# Designing a nanobody against a hydrolase protein

Target, a hydrolase protein (possibly a single domain of it): MMVNNKNQGTNGGEAYKQKCNAYWESVRFQVELAYLTEGSYSAAARELNRKRVPTMHGANWHPQTVSDAISHYAELDKFNGDY

Starting nanobody (VHH): QVQLVESGGGLVQPGGSLRLSCAASGFSFGGYSGLAMGWFRQAPGQGLEAVAAIIGRRDYTYYADSVKGRFTISRDNSKNTLYLQMNSLRAEDTAVYYCAALIFHRGSPFYGKRYWGQGTLVTVSS

Modelled complex:
Amino acid sequence: MMVNNKNQGTNGGEAYKQKCNAYWESVRFQVELAYLTEGSYSAAARELNRKRVPTMHGANWHPQTVSDAISHYAELDKFNGDY
Amino acid sequence: QVQLVESGGGLVQPGGSLRLSCAASGFSFGGYSGLAMGWFRQAPGQGLEAVAAIIGRRDYTYYADSVKGRFTISRDNSKNTLYLQMNSLRAEDTAVYYCAALIFHRGSPFYGKRYWGQGTLVTVSS
Repeated sequence: MMVNNKNQGTNGGEAYKQKCNAYWESVRFQVELAYLTEGSYSAAARELNRKRVPTMHGANWHPQTVSDAISHYAELDKFNGDY
Repeated sequence: QVQLVESGGGLVQPGGSLRLSCAASGFSFGGYSGLAMGWFRQAPGQGLEAVAAIIGRRDYTYYADSVKGRFTISRDNSKNTLYLQMNSLRAEDTAVYYCAALIFHRGSPFYGKRYWGQGTLVTVSS
């Protein structure tokens, strides 16, 4: 009889999720500002790279990365009841 | 049908104050619309400069270094209006000021589109 307890670091899992959420919140302002000021995903990516705004994994910003971030923020606002 | 209409520009002496308004129609600030709005300016012979922005539902603000401590951006969602209070004006603040809005909503007709007003002239001179 096997008891499969989730012995994974649940505190570690919650800490990782909090770190990810904190990262996304920390860059949201810069991403939205860059898109407002530059007017396109590719120009915003160049501005974010010029400012050295960190990506989650240390890579450069690309147009798709900006588009994905904007889509993420739009879904977050929808989930939180923003319309 | 999105419209942004600036007003409040004019001639003012150095050290004076002006309040610019940007009345929006065709979208509402209270939803996904107006999540990123700002004021831009273009002086004679210069490129376009971002002056101030208000971002997100928590109204995080950005100011260009040249205007920090002198200008204040704000918005009133009930009036669908963005403001720029400009104090301690200097000659280098002379420019056409433009309001802009960006909508971050997947699937919205406004998604990923920046809208501009026609501009309002601010002249700071003796």

All structures and outcomes here came from computational prediction, and nothing was measured at the bench. Residues are numbered sequentially along each chain, without an antibody numbering scheme.

The site centred on a helical stretch of the target from Phe29 to Glu38. In the starting model, the binder's CDR2 loop covered target Phe29 and Leu33, while CDR1 and the framework met Leu36 and Thr37. CDR3 lay against target Tyr35 and Leu36 and reached Ile70 in a second helical stretch. Each design was built on, and compared with, the best one so far, called the baseline.

## The central helix and its surroundings

The first design combined Y32D and A36I in CDR1, and the modelled interface deteriorated. Binder Tyr32 had rested against target Tyr83, and binder Ala36 against target Leu36. The variant could not be placed reliably, so the cost of the new charge could not be separated from that of the added bulk.

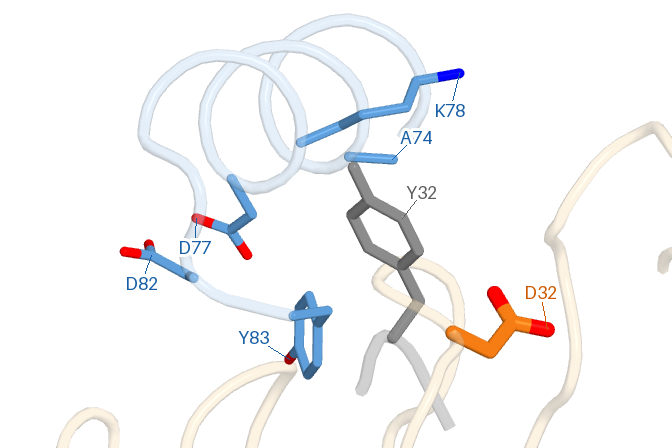
Y32D is shown near target Asp77, Lys78, Asp82 and Tyr83, with the old side chain gray, the new one orange and target residues blue. Throughout, dashed lines are the polar contacts of just the one model drawn; a bond that most other predictions lack is treated as absent in the text.

Y62M in CDR2 was expected to hurt. The binder's tyrosine had lain against target Phe29 and Leu33, and methionine left the binding arrangement uncertain. A flexible chain may have been a poor substitute for a flat ring on this hydrophobic patch.

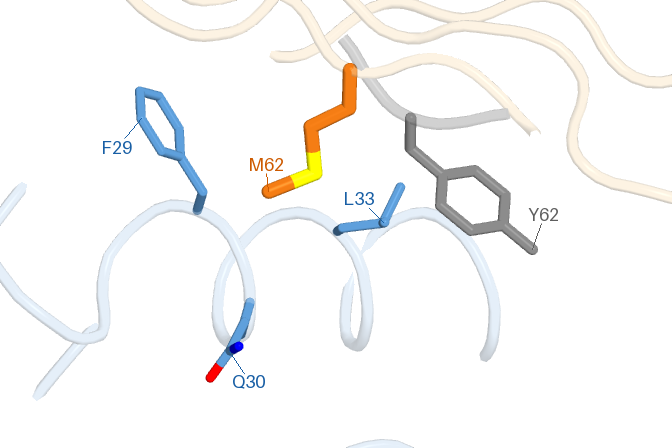
Y62M is shown beside target Phe29, Gln30 and Leu33.

With G112M in CDR3, the modelled interface deteriorated. The glycine backbone had formed a hydrogen bond to target Tyr35, whereas methionine only packed against that residue. The new packing apparently did not repay the loss of the bond.

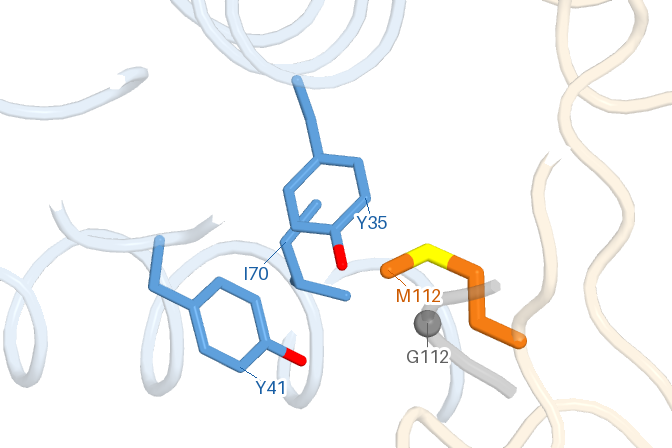
G112M is shown with target Tyr35, Tyr41 and Ile70.

Pairing A36Y in CDR1 with F104L in CDR3 was expected to hurt. In the baseline, binder Ala36 touched target Leu36, and binder Phe104 sat among target Glu32, Tyr35 and Ile70. One side chain grew while the other shrank, and no dependable complex emerged, so this design alone did not show which was responsible.

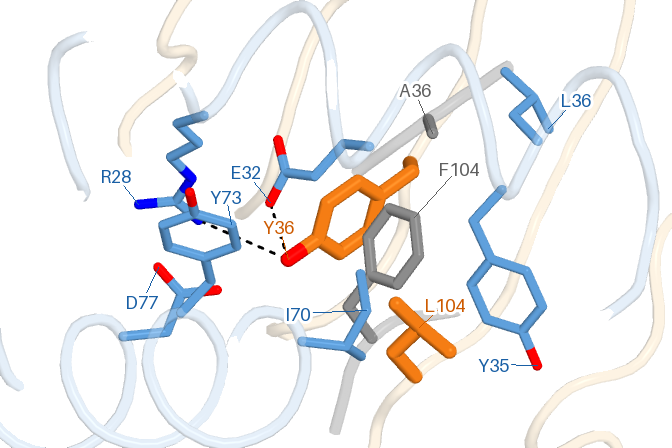
F104L and A36Y are shown near target Glu32, Tyr35, Leu36 and Ile70.

When F104L was combined with R114G, also in CDR3, the modelled interface deteriorated. Binder Arg114 had hydrogen-bonded to the backbone of target Leu36 and Thr37 and leaned on Leu36. Glycine has no side chain to do this work, a plausible cost, but the variant's placement was unreliable and the loss of the Phe104 ring may also have mattered.

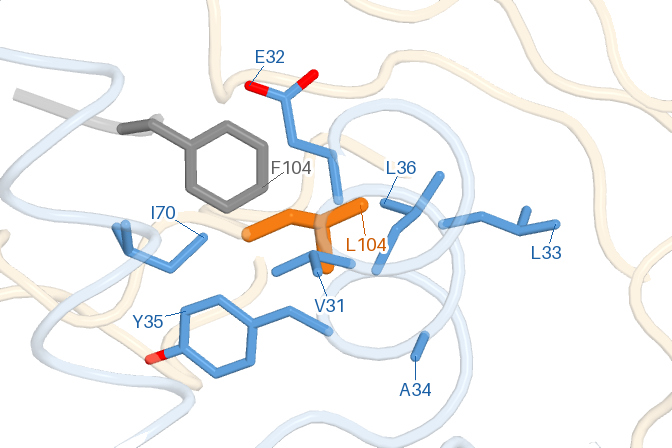
F104L is shown near target Glu32, Tyr35 and Ile70, with the variant superimposed on the earlier design's pose.

## The second helical stretch and the flanking loops

R106Y in CDR3 left the modelled interface about as good as before. The arginine had no consistent partner, while tyrosine lay against target Ala74 and Lys78 and hydrogen-bonded to the lysine. Binder Ser33 also gained a hydrogen bond to target Asp77. These added contacts brought no clear benefit, and the starting nanobody remained the baseline.

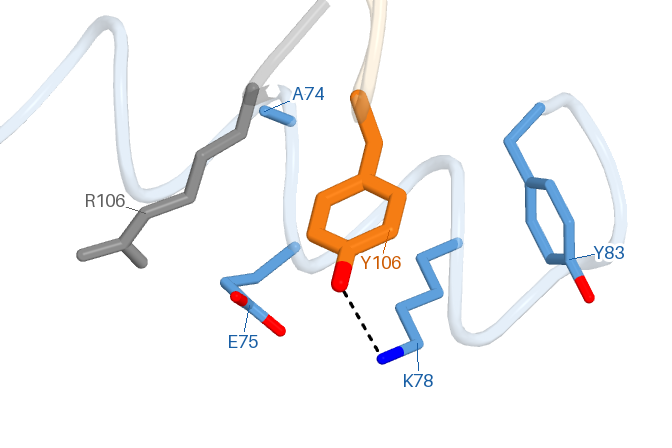
R106Y is shown near target Ala74, Glu75 and Lys78, with the old binder superimposed on the new pose.

Y32Q in CDR1 together with F104L improved the modelled interface, and this design became the baseline. Binder Gln32 only grazed target Tyr83, where tyrosine had packed, while binder Leu104 kept the contacts with target Glu32, Tyr35 and Ile70. Elsewhere, binder Arg106 gained a salt bridge to target Glu75. Neither replacement could be credited alone, but an aromatic ring at binder position 104 was evidently dispensable in this setting.

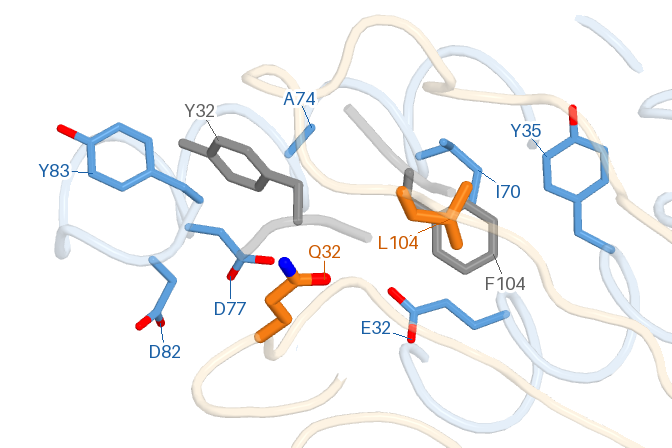
F104L and Y32Q are shown with target Glu32, Tyr35, Ile70 and Tyr83.

Y60F in CDR2 was expected to make little difference and was not kept. Both rings rested on target Phe29, which suggested that the tyrosine hydroxyl contributed little there.

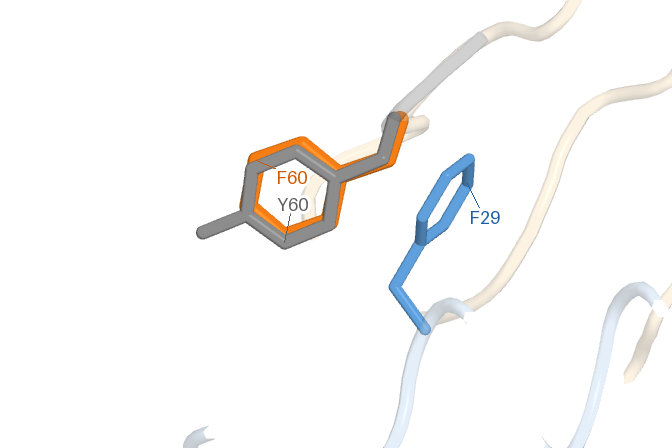
Y60F is shown beside target Phe29.

The CDR3 replacement L104D made the modelled interface deteriorate sharply. Leucine had fitted against target Glu32, Tyr35 and Ile70, but with aspartate the binder had no trustworthy position. Burying a carboxylate among largely nonpolar neighbours is costly, and the nearby glutamate may have added charge repulsion.

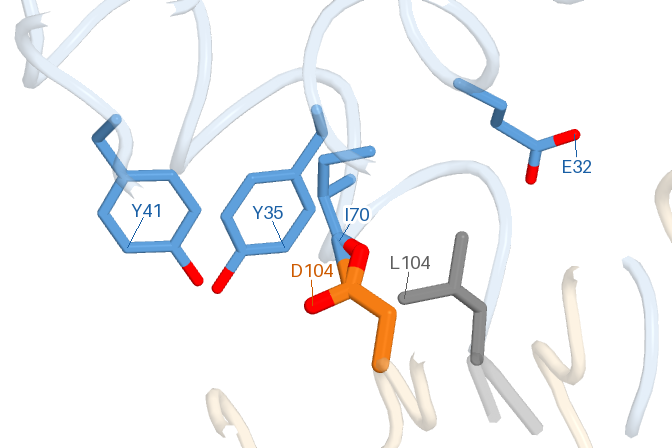
L104D is shown among target Glu32, Tyr35, Tyr41 and Ile70.

R106I in CDR3 was expected to help and was carried into the baseline. Arginine had touched target Ala74 and formed a salt bridge with Glu75. Isoleucine gave up that bridge and packed across Ala74, Glu75 and Lys78. Glutamate and lysine have nonpolar stems beneath their charged tips, which may have suited a compact hydrophobic partner. Shape probably mattered too, since tyrosine had brought no gain on the earlier baseline.

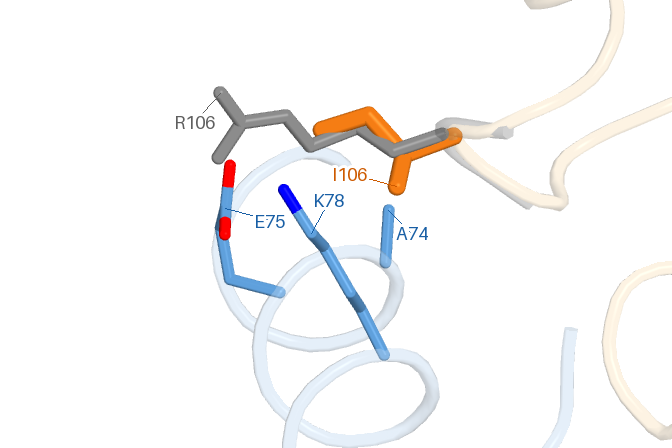
R106I is shown with target Ala74, Glu75 and Lys78.

After D59G in CDR2, the modelled interface was essentially unchanged, and the baseline kept its aspartate. Neither residue made a lasting contact with the target, consistent with a position outside the binding surface.

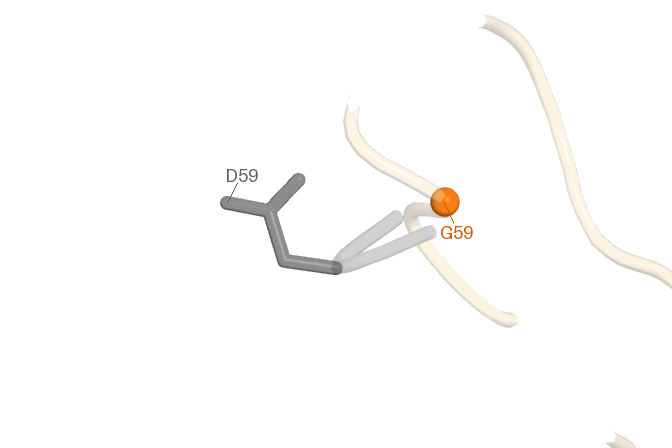
D59G is shown with the old binder superimposed on the new pose and no target residue near enough to draw.

With H105D in CDR3, the modelled interface improved, giving a new baseline. Histidine had lacked a stable partner, whereas aspartate formed a salt bridge with target Lys78. Binder Ser33 also settled against target Asp77 and Lys78, although binder Leu104 lost its contact with target Ile70. The charge pair probably helped secure the binder along this helical stretch.

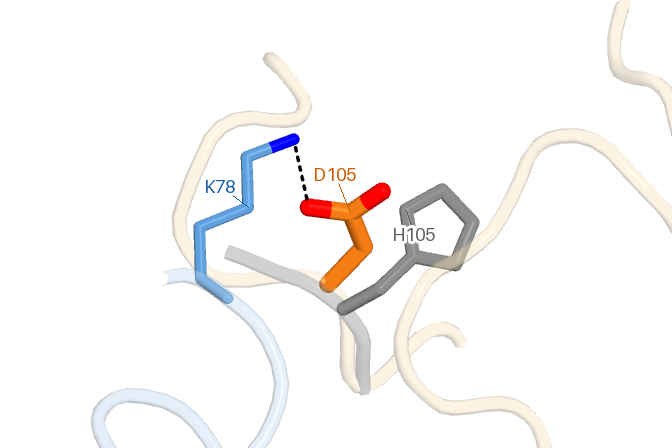
H105D is shown beside target Lys78.

I106R, which restored the original CDR3 residue, was expected to hurt badly. Isoleucine's packing across target Ala74, Glu75 and Lys78 gave way to a hydrogen bond from arginine to target Ser71. Target Lys78 also lost its salt bridge with binder Asp105 and its contact with binder Ser33, and binder Tyr111 parted from target Ala74. Ile106 therefore seemed to support the contacts around it as well as its own.

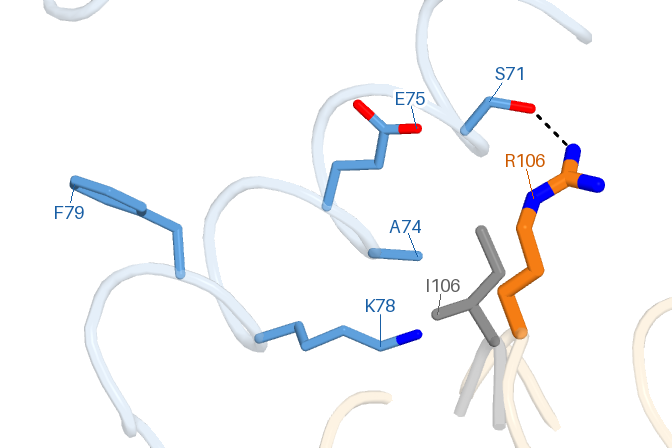
I106R is shown near target Ser71, Ala74, Glu75 and Lys78.

## Around target Tyr35

The modelled interface deteriorated severely with G112A in CDR3. Glycine's backbone hydrogen bond to target Tyr35 disappeared, and alanine merely brushed Tyr35, Tyr41 and Ile70. The binder shifted: its Tyr62 gained contact with target Phe29, but its Ser33 left target Asp77 and Lys78, and its Ala36 left target Leu36. Since methionine had also removed the bond, this position probably needed glycine's small size or backbone freedom.

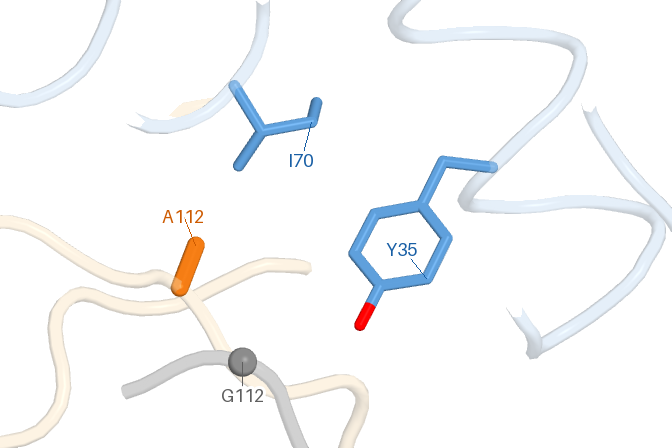
G112A is shown with target Tyr35 and Ile70.

A design carrying L102R and Y111F, both in CDR3, was expected to hurt. Binder Arg102 kept leucine's packing against target Tyr35 and Leu36 and added hydrogen bonds to Tyr35 and the backbone of Tyr35 and Glu38. The ring at binder position 111 moved from target Ala74 to Ile70. Binder Ile106 gained contact with target Ser71, and binder Arg114 bonded to the backbone of target Glu38.

Against these gains, binder Ser33 and Ile106 both lost target Lys78, and binder Gly112 lost its bond to target Tyr35. The new interactions may have displaced more valuable ones, though neither replacement was tested alone.

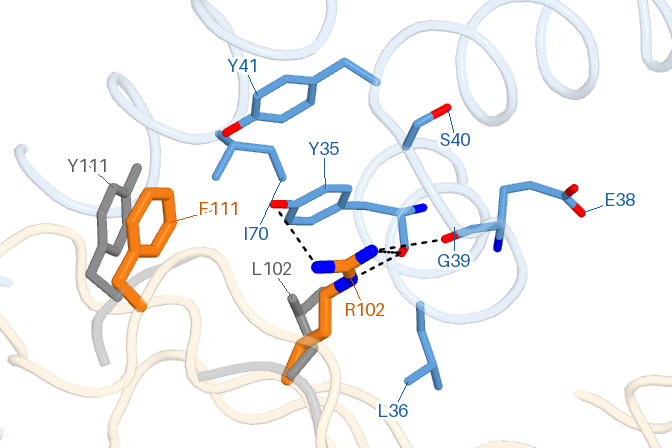
L102R and Y111F are shown near target Tyr35, Leu36, Glu38 and Ile70.

## The hydrophobic faces of the helices

I55N in CDR2 caused a large deterioration in the modelled interface. Isoleucine had nestled against target Phe29, Glu32 and Leu33, while asparagine made only glancing contact with Glu32. Binder Ala50, in the framework, also lost target Thr37. The two side chains are broadly similar in size, so the likely problem was a polar amide on a greasy patch.

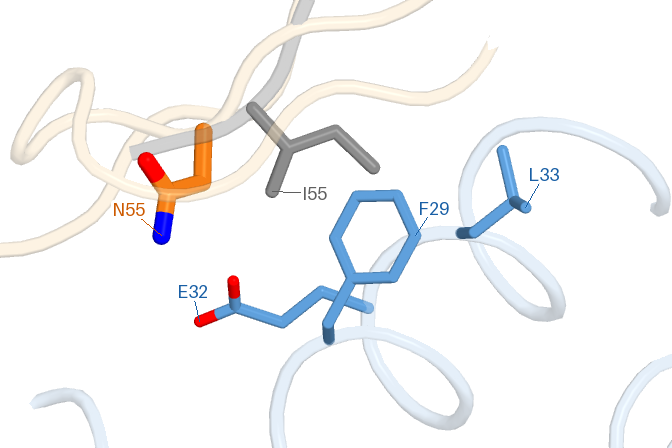
I55N is shown with target Phe29, Glu32 and Leu33.

Together, A36Y in CDR1 and I106R in CDR3 were expected to hurt greatly. Binder Ala36 had touched target Leu36, and binder Ile106 had spanned target Ala74, Glu75 and Lys78. The variant gave no reliable arrangement to inspect. I106R had already been very costly alone, so this result said little about the tyrosine.

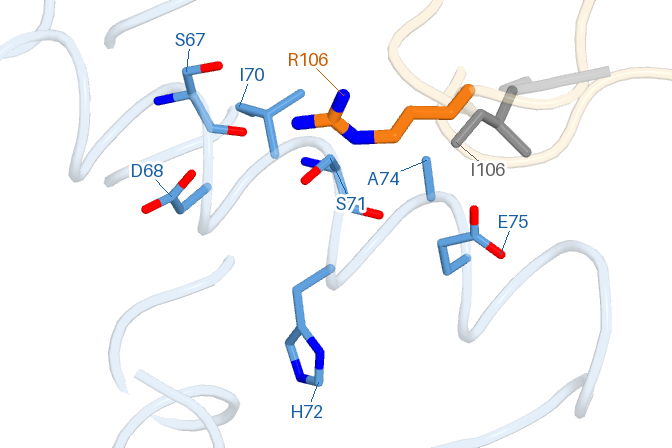
I106R is shown near target Ser71, Ala74 and Glu75, with the variant superimposed on the earlier design's pose.

With Y62F in CDR2, the modelled interface held roughly level, and the baseline retained tyrosine. Either ring lay against target Leu33. Set beside the earlier methionine result, this suggested that the aromatic ring mattered more than its hydroxyl.

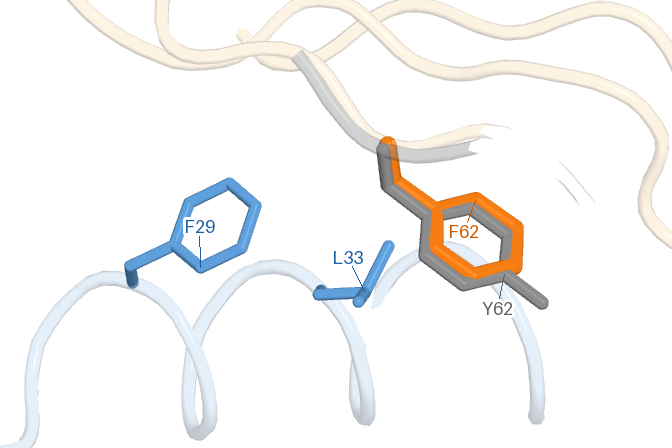
Y62F is shown beside target Phe29 and Leu33.

A36Y on its own made the modelled interface deteriorate steeply. The small CDR1 alanine had sat against target Leu36, and with tyrosine the complex could not be modelled with confidence. Lack of room was a reasonable explanation, consistent with the setbacks in every paired design that put isoleucine or tyrosine here.

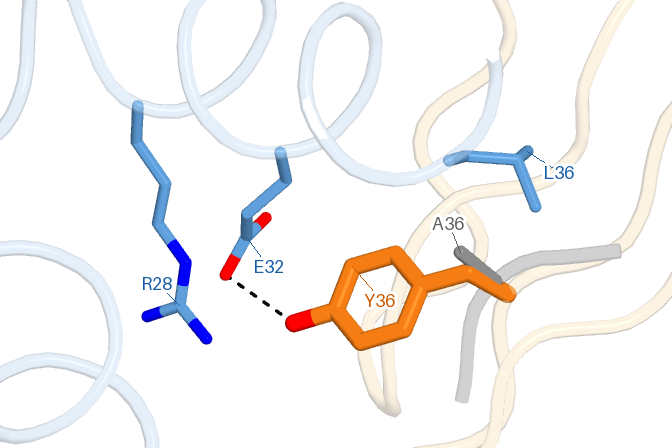
A36Y is shown near target Arg28, Glu32 and Leu36.

## The whole interface

The best design was the baseline reached with H105D, which carried Y32Q, F104L, H105D and R106I. Its interface was predicted with confidence and was greatly improved over that of the starting nanobody.

Final sequence: QVQLVESGGGLVQPGGSLRLSCAASGFSFGGQSGLAMGWFRQAPGQGLEAVAAIIGRRDYTYYADSVKGRFTISRDNSKNTLYLQMNSLRAEDTAVYYCAALILDIGSPFYGKRYWGQGTLVTVSS

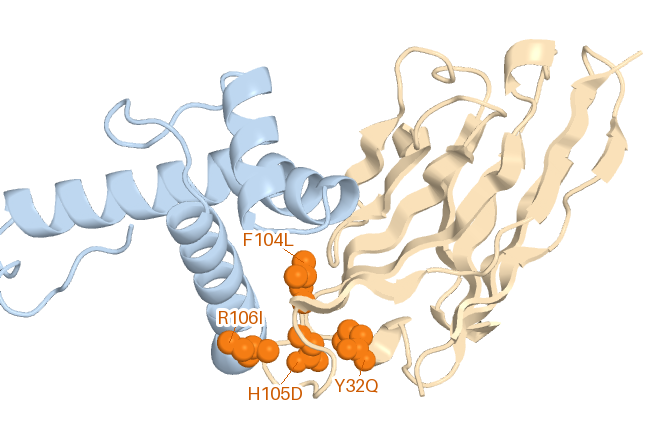
The whole final complex is shown with the target pale blue, the binder pale orange and the side chains that differ from the start as orange spheres.

Along the central helix, the predictions favored close nonpolar packing. Target Phe29 and Leu33 were best served by hydrophobic Ile55 and aromatic rings at binder positions 60 and 62, where tyrosine and phenylalanine did about equally well. Binder Leu102 and Leu104 covered target Tyr35, while small Ala36 and framework Phe40 and Ala50 on the binder met the patch formed by target Leu36 and Thr37. Hydrogen bonds came from the binder's Gly112 backbone to target Tyr35 and from its Arg114 to the target backbone.

On the second helical stretch, the predictions favored an acidic residue at binder position 105, facing target Lys78, next to a compact hydrophobic residue at 106 lying across target Ala74, Glu75 and Lys78. Binder Ser33, Arg57 and Tyr111 added packing around them.

The predictions argued against bulk at binder position 36, a polar amide at 55, methionine at 62, a negative charge at 104, arginine in place of Ile106, and even a small side chain at 112. Extra hydrogen bonds were not enough to improve a design, particularly when established contacts with target Tyr35 or Lys78 were lost in exchange.